Fitting a minibinder to a bacterial SRPBCC protein

The starting design is a helical minibinder of 92 residues, and the prediction cannot say with confidence how it sits on its target, a bacterial SRPBCC family protein. All the structures and effects on binding described here are computed from a model of the interface, and none is measured.

The target sequence is: MKVSTQIDINSTKEKVWQVITDIENSANVISGIINIEILHPAEGDFVGLKWRETRKMFGKEAQEIMWITDSKEVHYYQTRAESHGAVYISRLAITEKNNDVVTLEMSFEGQSITLMAKIMSGIFSIFMKKSMRKALEIDLQDIKNYCEAN

The starting design is: SKLTKKEKIILKLAEIIKGYDSVGLEELLEEILKEALEEVRKRKKSKKDKELEKILEQLIREHKDFAKSPMFQMFVAFLEEMRAKLKKKAKQ

Co-folded model of the target and the binder:
């Protein structure tokens, strides 16, 4: 399953980059995040930063361990999580529209390894893709609101 | 009714799981898989029956770990939320 969405932010790429890379502060930026626990510091250039993220979704708390696998300063970073027979890849990417506006794109992709994960991912994609895209839109709106208010 | 085909399926799934917690759903799924495996094993050994038997055995091995996953828990929570919304929509 793959979902992607984007938002225009009235800010500079440097400010947006500062906000989205401050992982430890994400619970204050993104309304869906309850807690961030840093498990391993970055090894250099942001790559290797690892954390446990607690989110509230559909009234339930869920935890996931994730880490930065690739990054290009003020352009993008990519995260990976591995959980219960599946691999999840997410990406945040910045594109400048002009000096005062950037486009921030967020994408999420799940790859299923086990048979049960493949079956459930298929079901999840049929019924929940719209809800997942909406969740990404809320996260992007939260980032936009934070960047434009600070 | 006023529900789409997809919404009708979501509501049916939500009603099936109503009242189960994650442990209860894990046990229900295990019971269903084991009963299906028993029925397949009673049948003649066609190629399709042998393939189905292997699939069911794999699902039984995987289901406990998968039932702990955020993906499964989030899907159950989604169904619970949609049950209330879709029952209300069906009455309008």
């Amino acid at each position: 399953m793959k979902v992607s969405t984007q938002i225009d932010i009235n800010s500079t790429k440097e400010k947006v980059w500062q906000v989205i890379t401050d992982i430890e502060n994400s619970a204050n930026v993104i309304s869906g995040i309850i807690n961030i626990e840093i498990l391993h510091p970055a090894e250099g250039d942001f790559v290797g930063l690892k954390w446990r993220e607690t989110r509230k979704m559909f009234g339930k708390e869920a935890q996931e361990i994730m880490w930065i696998t690739d990054s290009k300063e003020v352009h993008y970073y990519q995260t990976r999580a591995e959980s219960h027979g599946a691999v999840y890849i997410s990406r945040l990417a910045i594109t400048e529209k002009n000096n005062d506006v950037v486009t921030l794109e967020m994408s999420f992709e799940g790859q299923s390894i086990t048979l049960m994960a493949k079956i459930m991912s298929g079901i999840f994609s049929i019924f929940m893709k719209k809800s997942m895209r909406k969740a990404l839109e809320i996260d992007l709106q939260d980032i936009k609101n934070y960047c434009e208010a600070n | 009714s006023k529900l789409t085909k997809k919404e009708k399926i979501i509501l049916k799934l939500a009603e099936i799981i109503k009242g189960y917690d994650s442990v209860g759903l894990e046990e229900l799924l295990e019971e269903i898989l084991k009963e299906a495996l028993e029925e397949v094993r009673k049948r003649k050994k066609s190629k399709k029956d042998k393939e189905l038997e292997k699939i069911l055995e794999q699902l039984i091995r995987e289901h406990k770990d998968f039932a702990k996953s955020p993906m499964f828990q989030m899907f159950v929570a989604f169904l619970e939320e949609m049950r209330a919304k879709l029952k209300k929509k069906a009455k309008q």

Does mutating the binder's Ser69 to Ala give a stronger binder, a weaker one or no change? A stronger one, by prediction. The design now takes up a definite position, with Ala69, in the loop between its third and fourth helices, resting against the target's His84. Dropping the hydroxyl may suit a close approach to that ring, though there is no reliable earlier pose to compare. This variant becomes the running best.

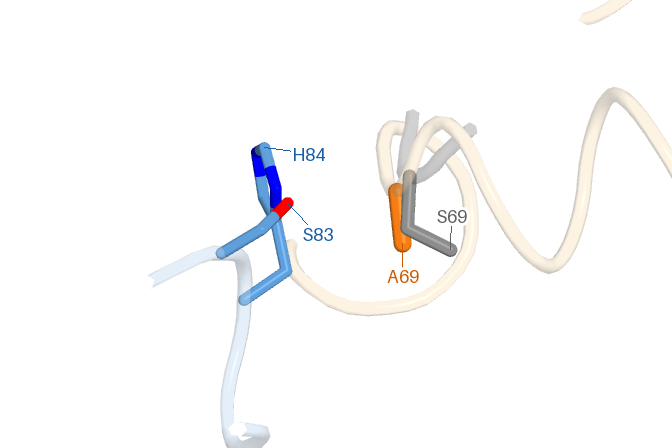
Ser69 to Ala near the target's Ser83 and His84, with the old side chain in gray, the new one in orange and target residues in blue. Dashes in these pictures mark polar contacts in a single prediction; the text follows the consensus of the predictions, so the two can differ.

Which way does Gln58 to Leu, in the binder's third helix, shift affinity? Downward, the model predicts. Gln58 lies against the target's Leu115, so another leucine might seem a natural partner, yet with it the binder can no longer be placed reliably. The polar tip of glutamine may suit a partly exposed position. Gln58 stays.

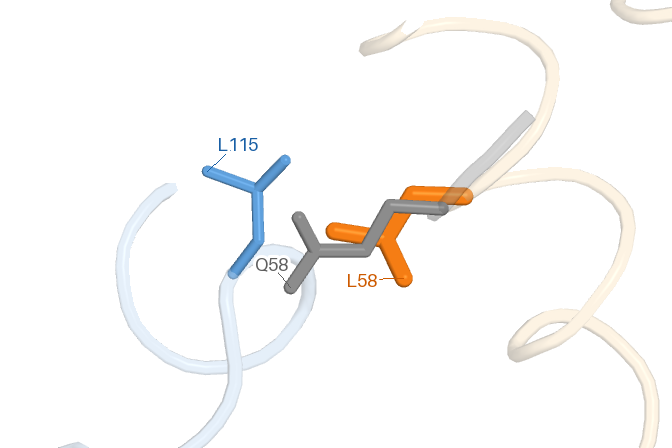
Gln58 to Leu on the binder, beside the target's Leu115.

Is the Glu62 to Asp variant better, worse or tied with the running best? It is predicted to be worse. From the third helix, Glu62 touches the target's Thr114, Leu115 and Met116 and hydrogen bonds to the backbone of Leu115 and Met116. Aspartate keeps the charge but is a carbon shorter, probably too short to make those bonds. The pose becomes uncertain, and Glu62 is retained.

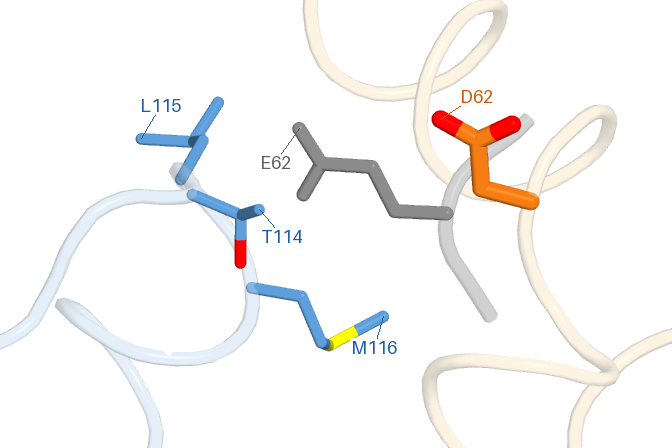
Glu62 to Asp, laid onto the earlier design's pose, with the target's Thr114, Leu115 and Met116.

Is Met71 to Glu likely to make the binder stickier? No, it is expected to be less sticky. Met71, on the fourth helix, nestles among the target's Tyr88, Phe108 and Phe124. Burying a charge among these aromatic rings is presumably costly, and the glutamate variant finds no convincing placement. The mutation is dropped.

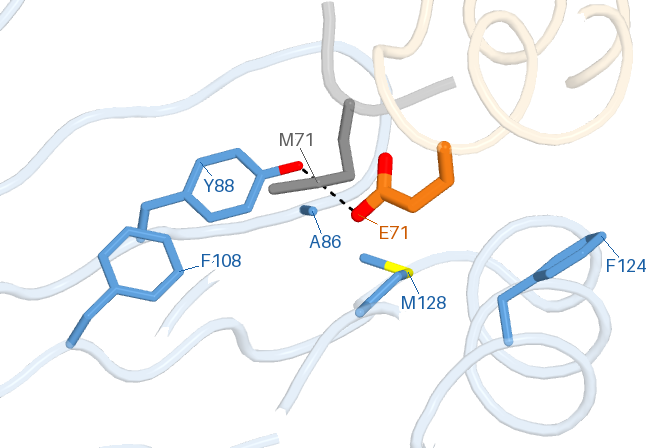
Met71 to Glu, with target residues including Tyr88, Phe108 and Phe124.

After Lys68 to Thr, how well does the design bind? Less well than before, according to the prediction. Lys68 sits at the end of the third helix and leans on the target's His84, while the threonine variant has no settled pose. A short, branched side chain may lack the reach of lysine, and it is less comfortable in a helix. The running best is unchanged.

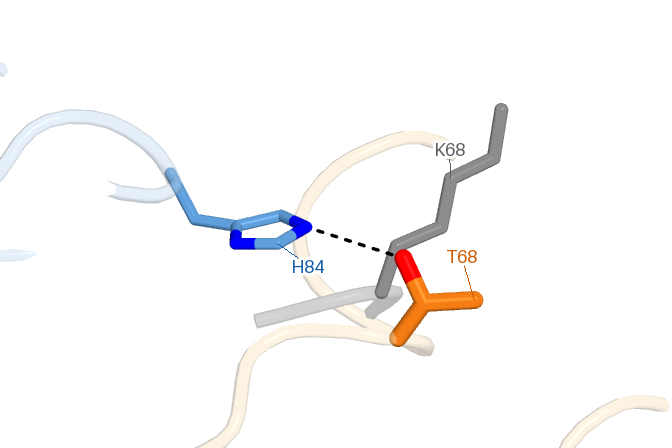
Lys68 to Thr, next to the target's His84.

Where does Ile10 to Leu belong: stronger binder, weaker binder or no change? It is predicted to be stronger. This position on the first helix meets the target's Phe127 both before and after the mutation, so the contacts do not explain the gain. Leucine may simply fit the ring or the helix more easily. Leu10 joins Ala69 in the running best.

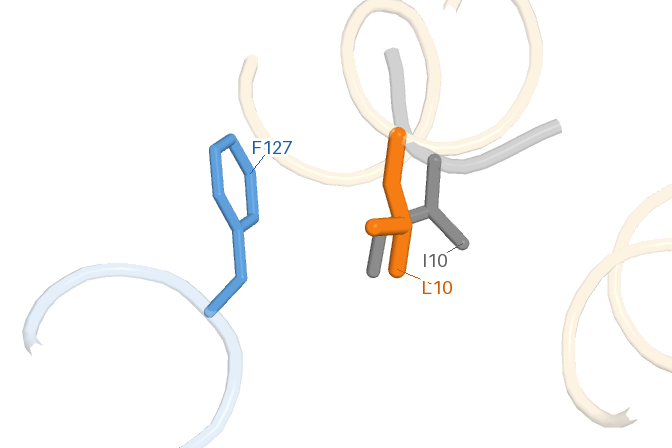
Ile10 to Leu, beside the target's Phe127.

In which direction does Ile55 to Phe move affinity? Predicted affinity drops steeply. Ile55, on the third helix, only grazes the target's Leu115. A larger side chain could in principle close that gap, but with phenylalanine the model loses confidence in the whole arrangement. The rigid ring may crowd the target or the binder's own helices. Ile55 is kept.

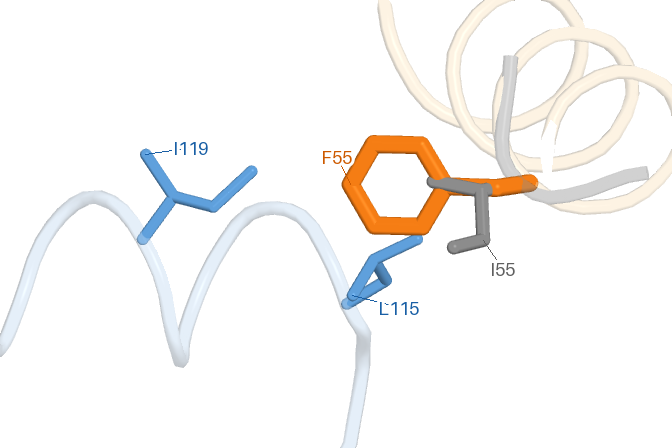
Ile55 to Phe, with the target's Leu115 and Ile119.

Does the binder's Gln58 to Val come out better, worse or tied? Worse, in the computed comparison. Where glutamine rests on the target's Leu115, valine leaves the binder without a dependable pose. Leucine and valine differ in size and both lose here, which suggests that glutamine's polarity or unbranched reach is useful. The running best keeps it.

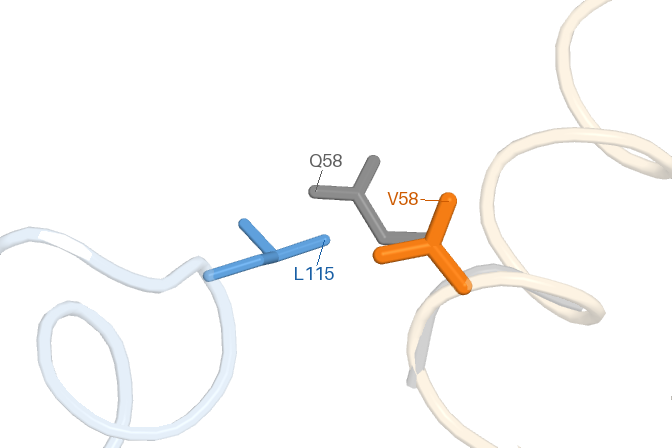
Gln58 to Val on the binder, beside the target's Leu115.

Should Phe75 to Met make the binder stickier? No, the model makes it far less sticky. Phe75 projects from the fourth helix into a hydrophobic patch formed by the target's Met120, Ile123, Phe124 and Met128. Methionine is also hydrophobic, but the variant cannot be placed with confidence. The patch seems to need the broad, rigid surface of a ring, and Phe75 stays.

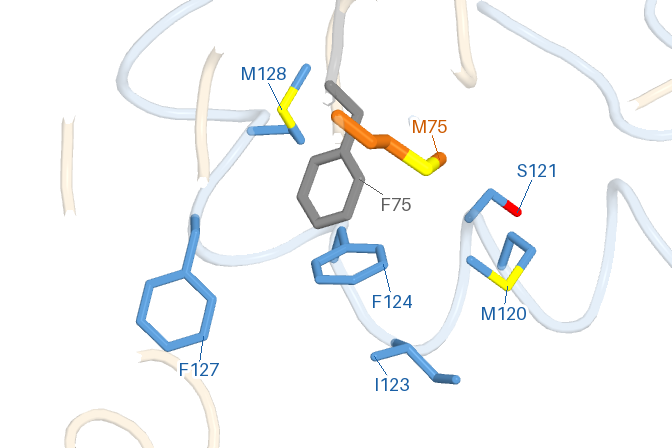
Phe75 to Met, with target residues including Met120, Ile123, Phe124 and Met128.

How well does the design bind after Lys68 to Glu? Probably less well, going by the prediction. The binder still docks, but glutamate only brushes the target's His84, and the binder's Asp65 loses its hydrogen bonding to that histidine. The binder's Phe66 also parts from the target's Ala117. Closer contact between its Ile55 and the target's Leu115 apparently does not compensate, and the charge reversal is discarded.

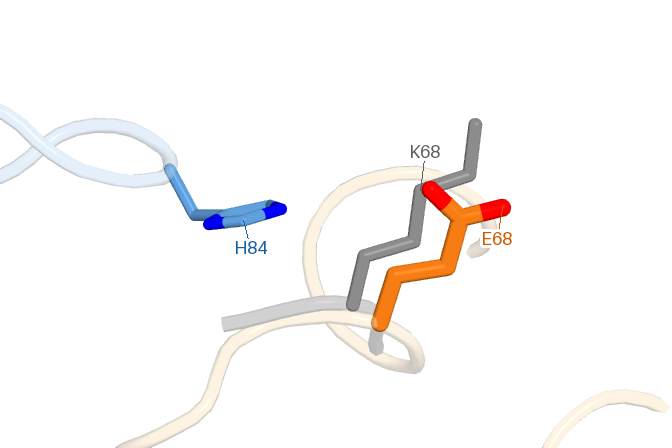
Lys68 to Glu, next to the target's His84.

Does Leu29 to Phe make for a stronger binder, a weaker one or no change? The prediction is a weaker one. Leu29, on the second helix, scarcely reaches the target's Met116, whereas phenylalanine makes full contact. The contacts therefore do not explain the loss, though strain within the binder is one possibility. Leu29 remains.

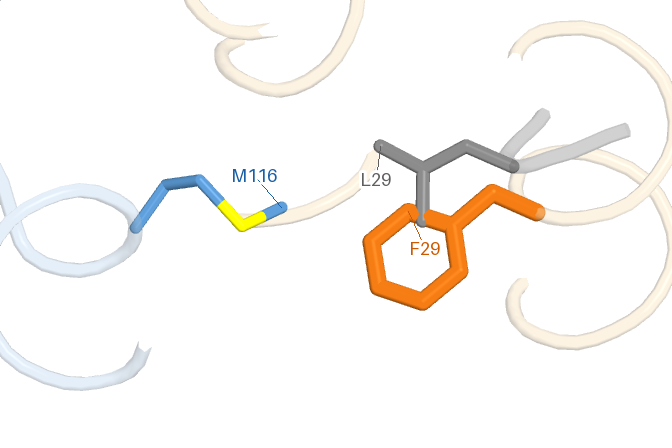
Leu29 to Phe, beside the target's Met116.

Does Lys68 to Leu push affinity up, down or neither way? Sharply down, as modelled. Lysine's contact with the target's His84 gives way to an uncertain pose. Threonine, glutamate and leucine have all lost here, and leucine suits helices well, so helix stability alone is an unlikely explanation. What they all lack is lysine's long chain and positive tip, and Lys68 stays.

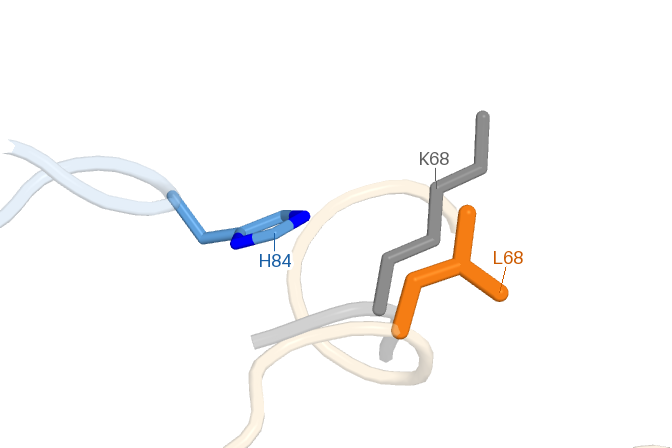
Lys68 to Leu, next to the target's His84.

Is Glu81 to Gln better, worse or a tie? Better, by prediction. Glu81, on the fourth helix, makes only glancing contact with Phe58 in a target loop, while glutamine settles against it. Elsewhere, the binder's Ile55 closes in on the target's Leu115. The old and new side chains are nearly the same size, so the likely benefit is removing a negative charge beside an aromatic ring. Gln81 is carried forward.

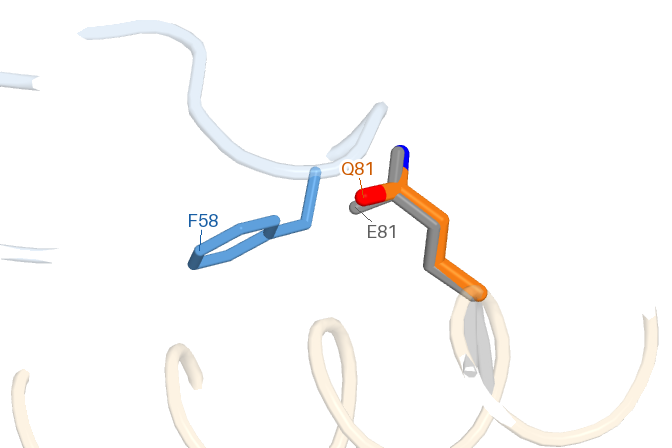
Glu81 to Gln, beside the target's Phe58.

Is Met74 to Trp likely to leave the binder stickier? Yes, and the predicted gain is large. Met74, on the fourth helix, touches only the target's Met57. Tryptophan spreads across the target's Arg55, Met57, Phe58, Lys60 and Ala62 and hydrogen bonds to the backbone of Lys60. Its broad ring seems well matched to this surface of strands and loop.

Other contacts shift in this step too. The binder's Leu13, Pro70 and Met71 now reach the target's Phe127, Ala62 and Met128, respectively, while a backbone hydrogen bond between the binder's Asp65 and the target's His84 disappears. Trp74 enters the running best.

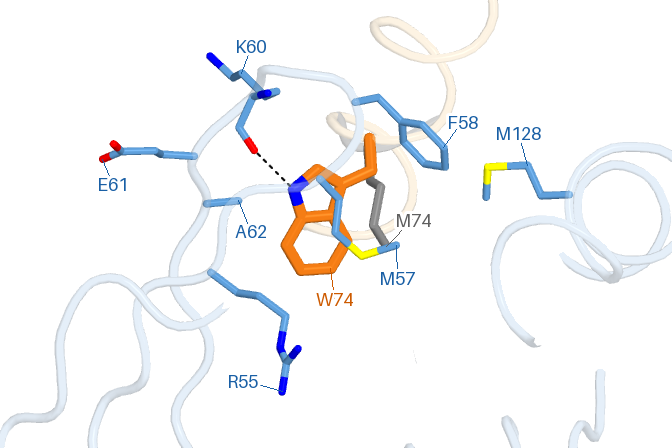
Met74 to Trp, with target residues including Arg55, Met57, Phe58, Lys60 and Ala62.

After Gln73 to Leu, how well does this binder hold on? Much less well, the model predicts. Gln73, on the fourth helix, lies along the target's Lys60, which leucine hardly reaches, and the binder's Leu13 slips off the target's Phe127. The binder's Asp65 regains its backbone hydrogen bond with the target's His84, and its Phe78 meets the target's Ser131, but evidently these are not enough. A polar amide may be the better neighbor for lysine. Gln73 is kept.

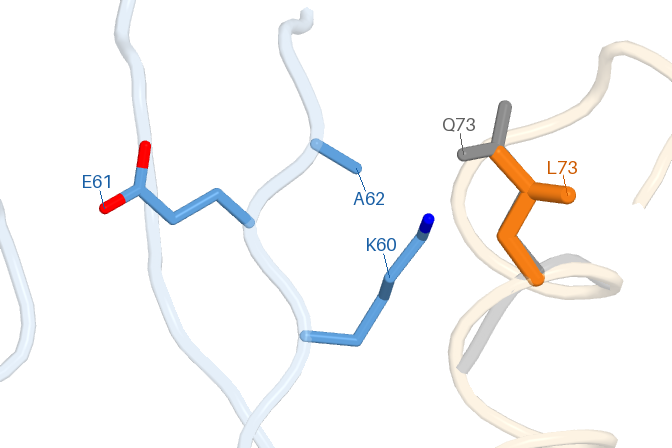
Gln73 to Leu, with the target's Lys60, Glu61 and Ala62.

Does Leu13 to Met count as stronger, weaker or unchanged? Predicted binding is about the same. Either side chain reaches from the first helix to the target's Phe127, which suggests that this contact tolerates some variation in hydrophobic shape. With no clear gain from this step, the running best keeps Leu13.

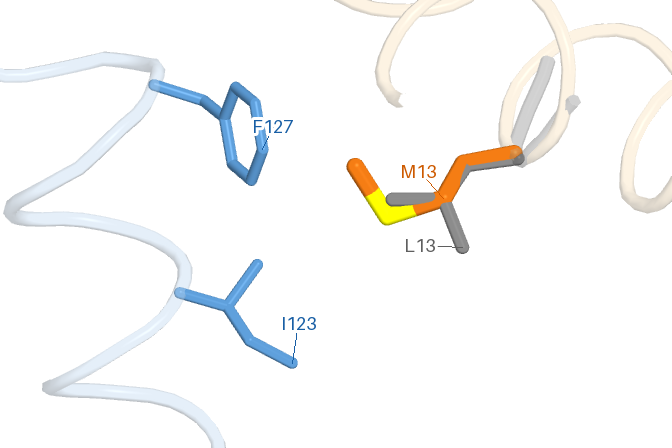
Leu13 to Met, with the target's Ile123 and Phe127.

The best design overall combines Ser69 to Ala, Ile10 to Leu, Glu81 to Gln and Met74 to Trp. It is predicted to bind far better than the starting design, and its interface is modelled with confidence.

Its sequence is: SKLTKKEKILLKLAEIIKGYDSVGLEELLEEILKEALEEVRKRKKSKKDKELEKILEQLIREHKDFAKAPMFQWFVAFLEQMRAKLKKKAKQ

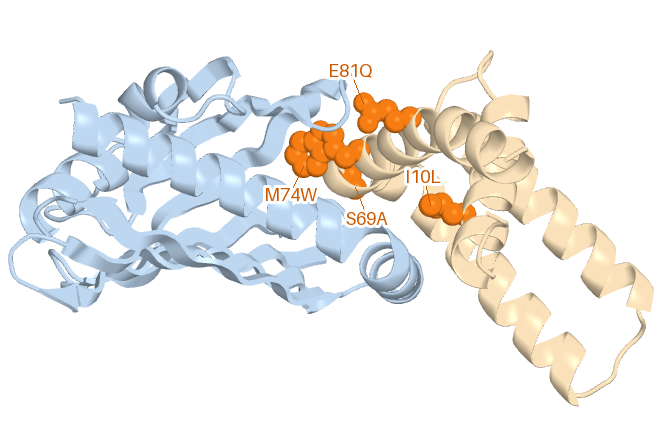
The whole final complex, with the target in pale blue, the binder in pale orange and the side chains that differ from the start as orange spheres.

Against this target, the predictions favor a hydrophobic center carried by the binder's fourth helix. That means methionine at 71 among the target's Tyr88, Phe108 and Phe124, an aromatic ring at 75 on the patch around the target's Met120 and Met128, and tryptophan at 74 across the target's Arg55 to Ala62 stretch. On the first helix, leucine at 10 and leucine or methionine at 13 cover the target's Phe127.

Around that center, they favor polar side chains with enough reach: the binder's Glu62 for the backbone of the target's Leu115 and Met116, and glutamines at 58, 73 and 81 for the target's Leu115, Lys60 and Phe58, respectively. Beside the target's His84, they prefer lysine at 68 and a small alanine at 69.

The predictions disfavor a negative charge at binder positions 68, 71 or 81, a shorter acid at 62, loss of the ring at 75, and hydrophobic replacements at 58, 68 or 73. They also reward bulk selectively: a large ring helps at 74, while phenylalanine at 29 or 55 lowers predicted binding.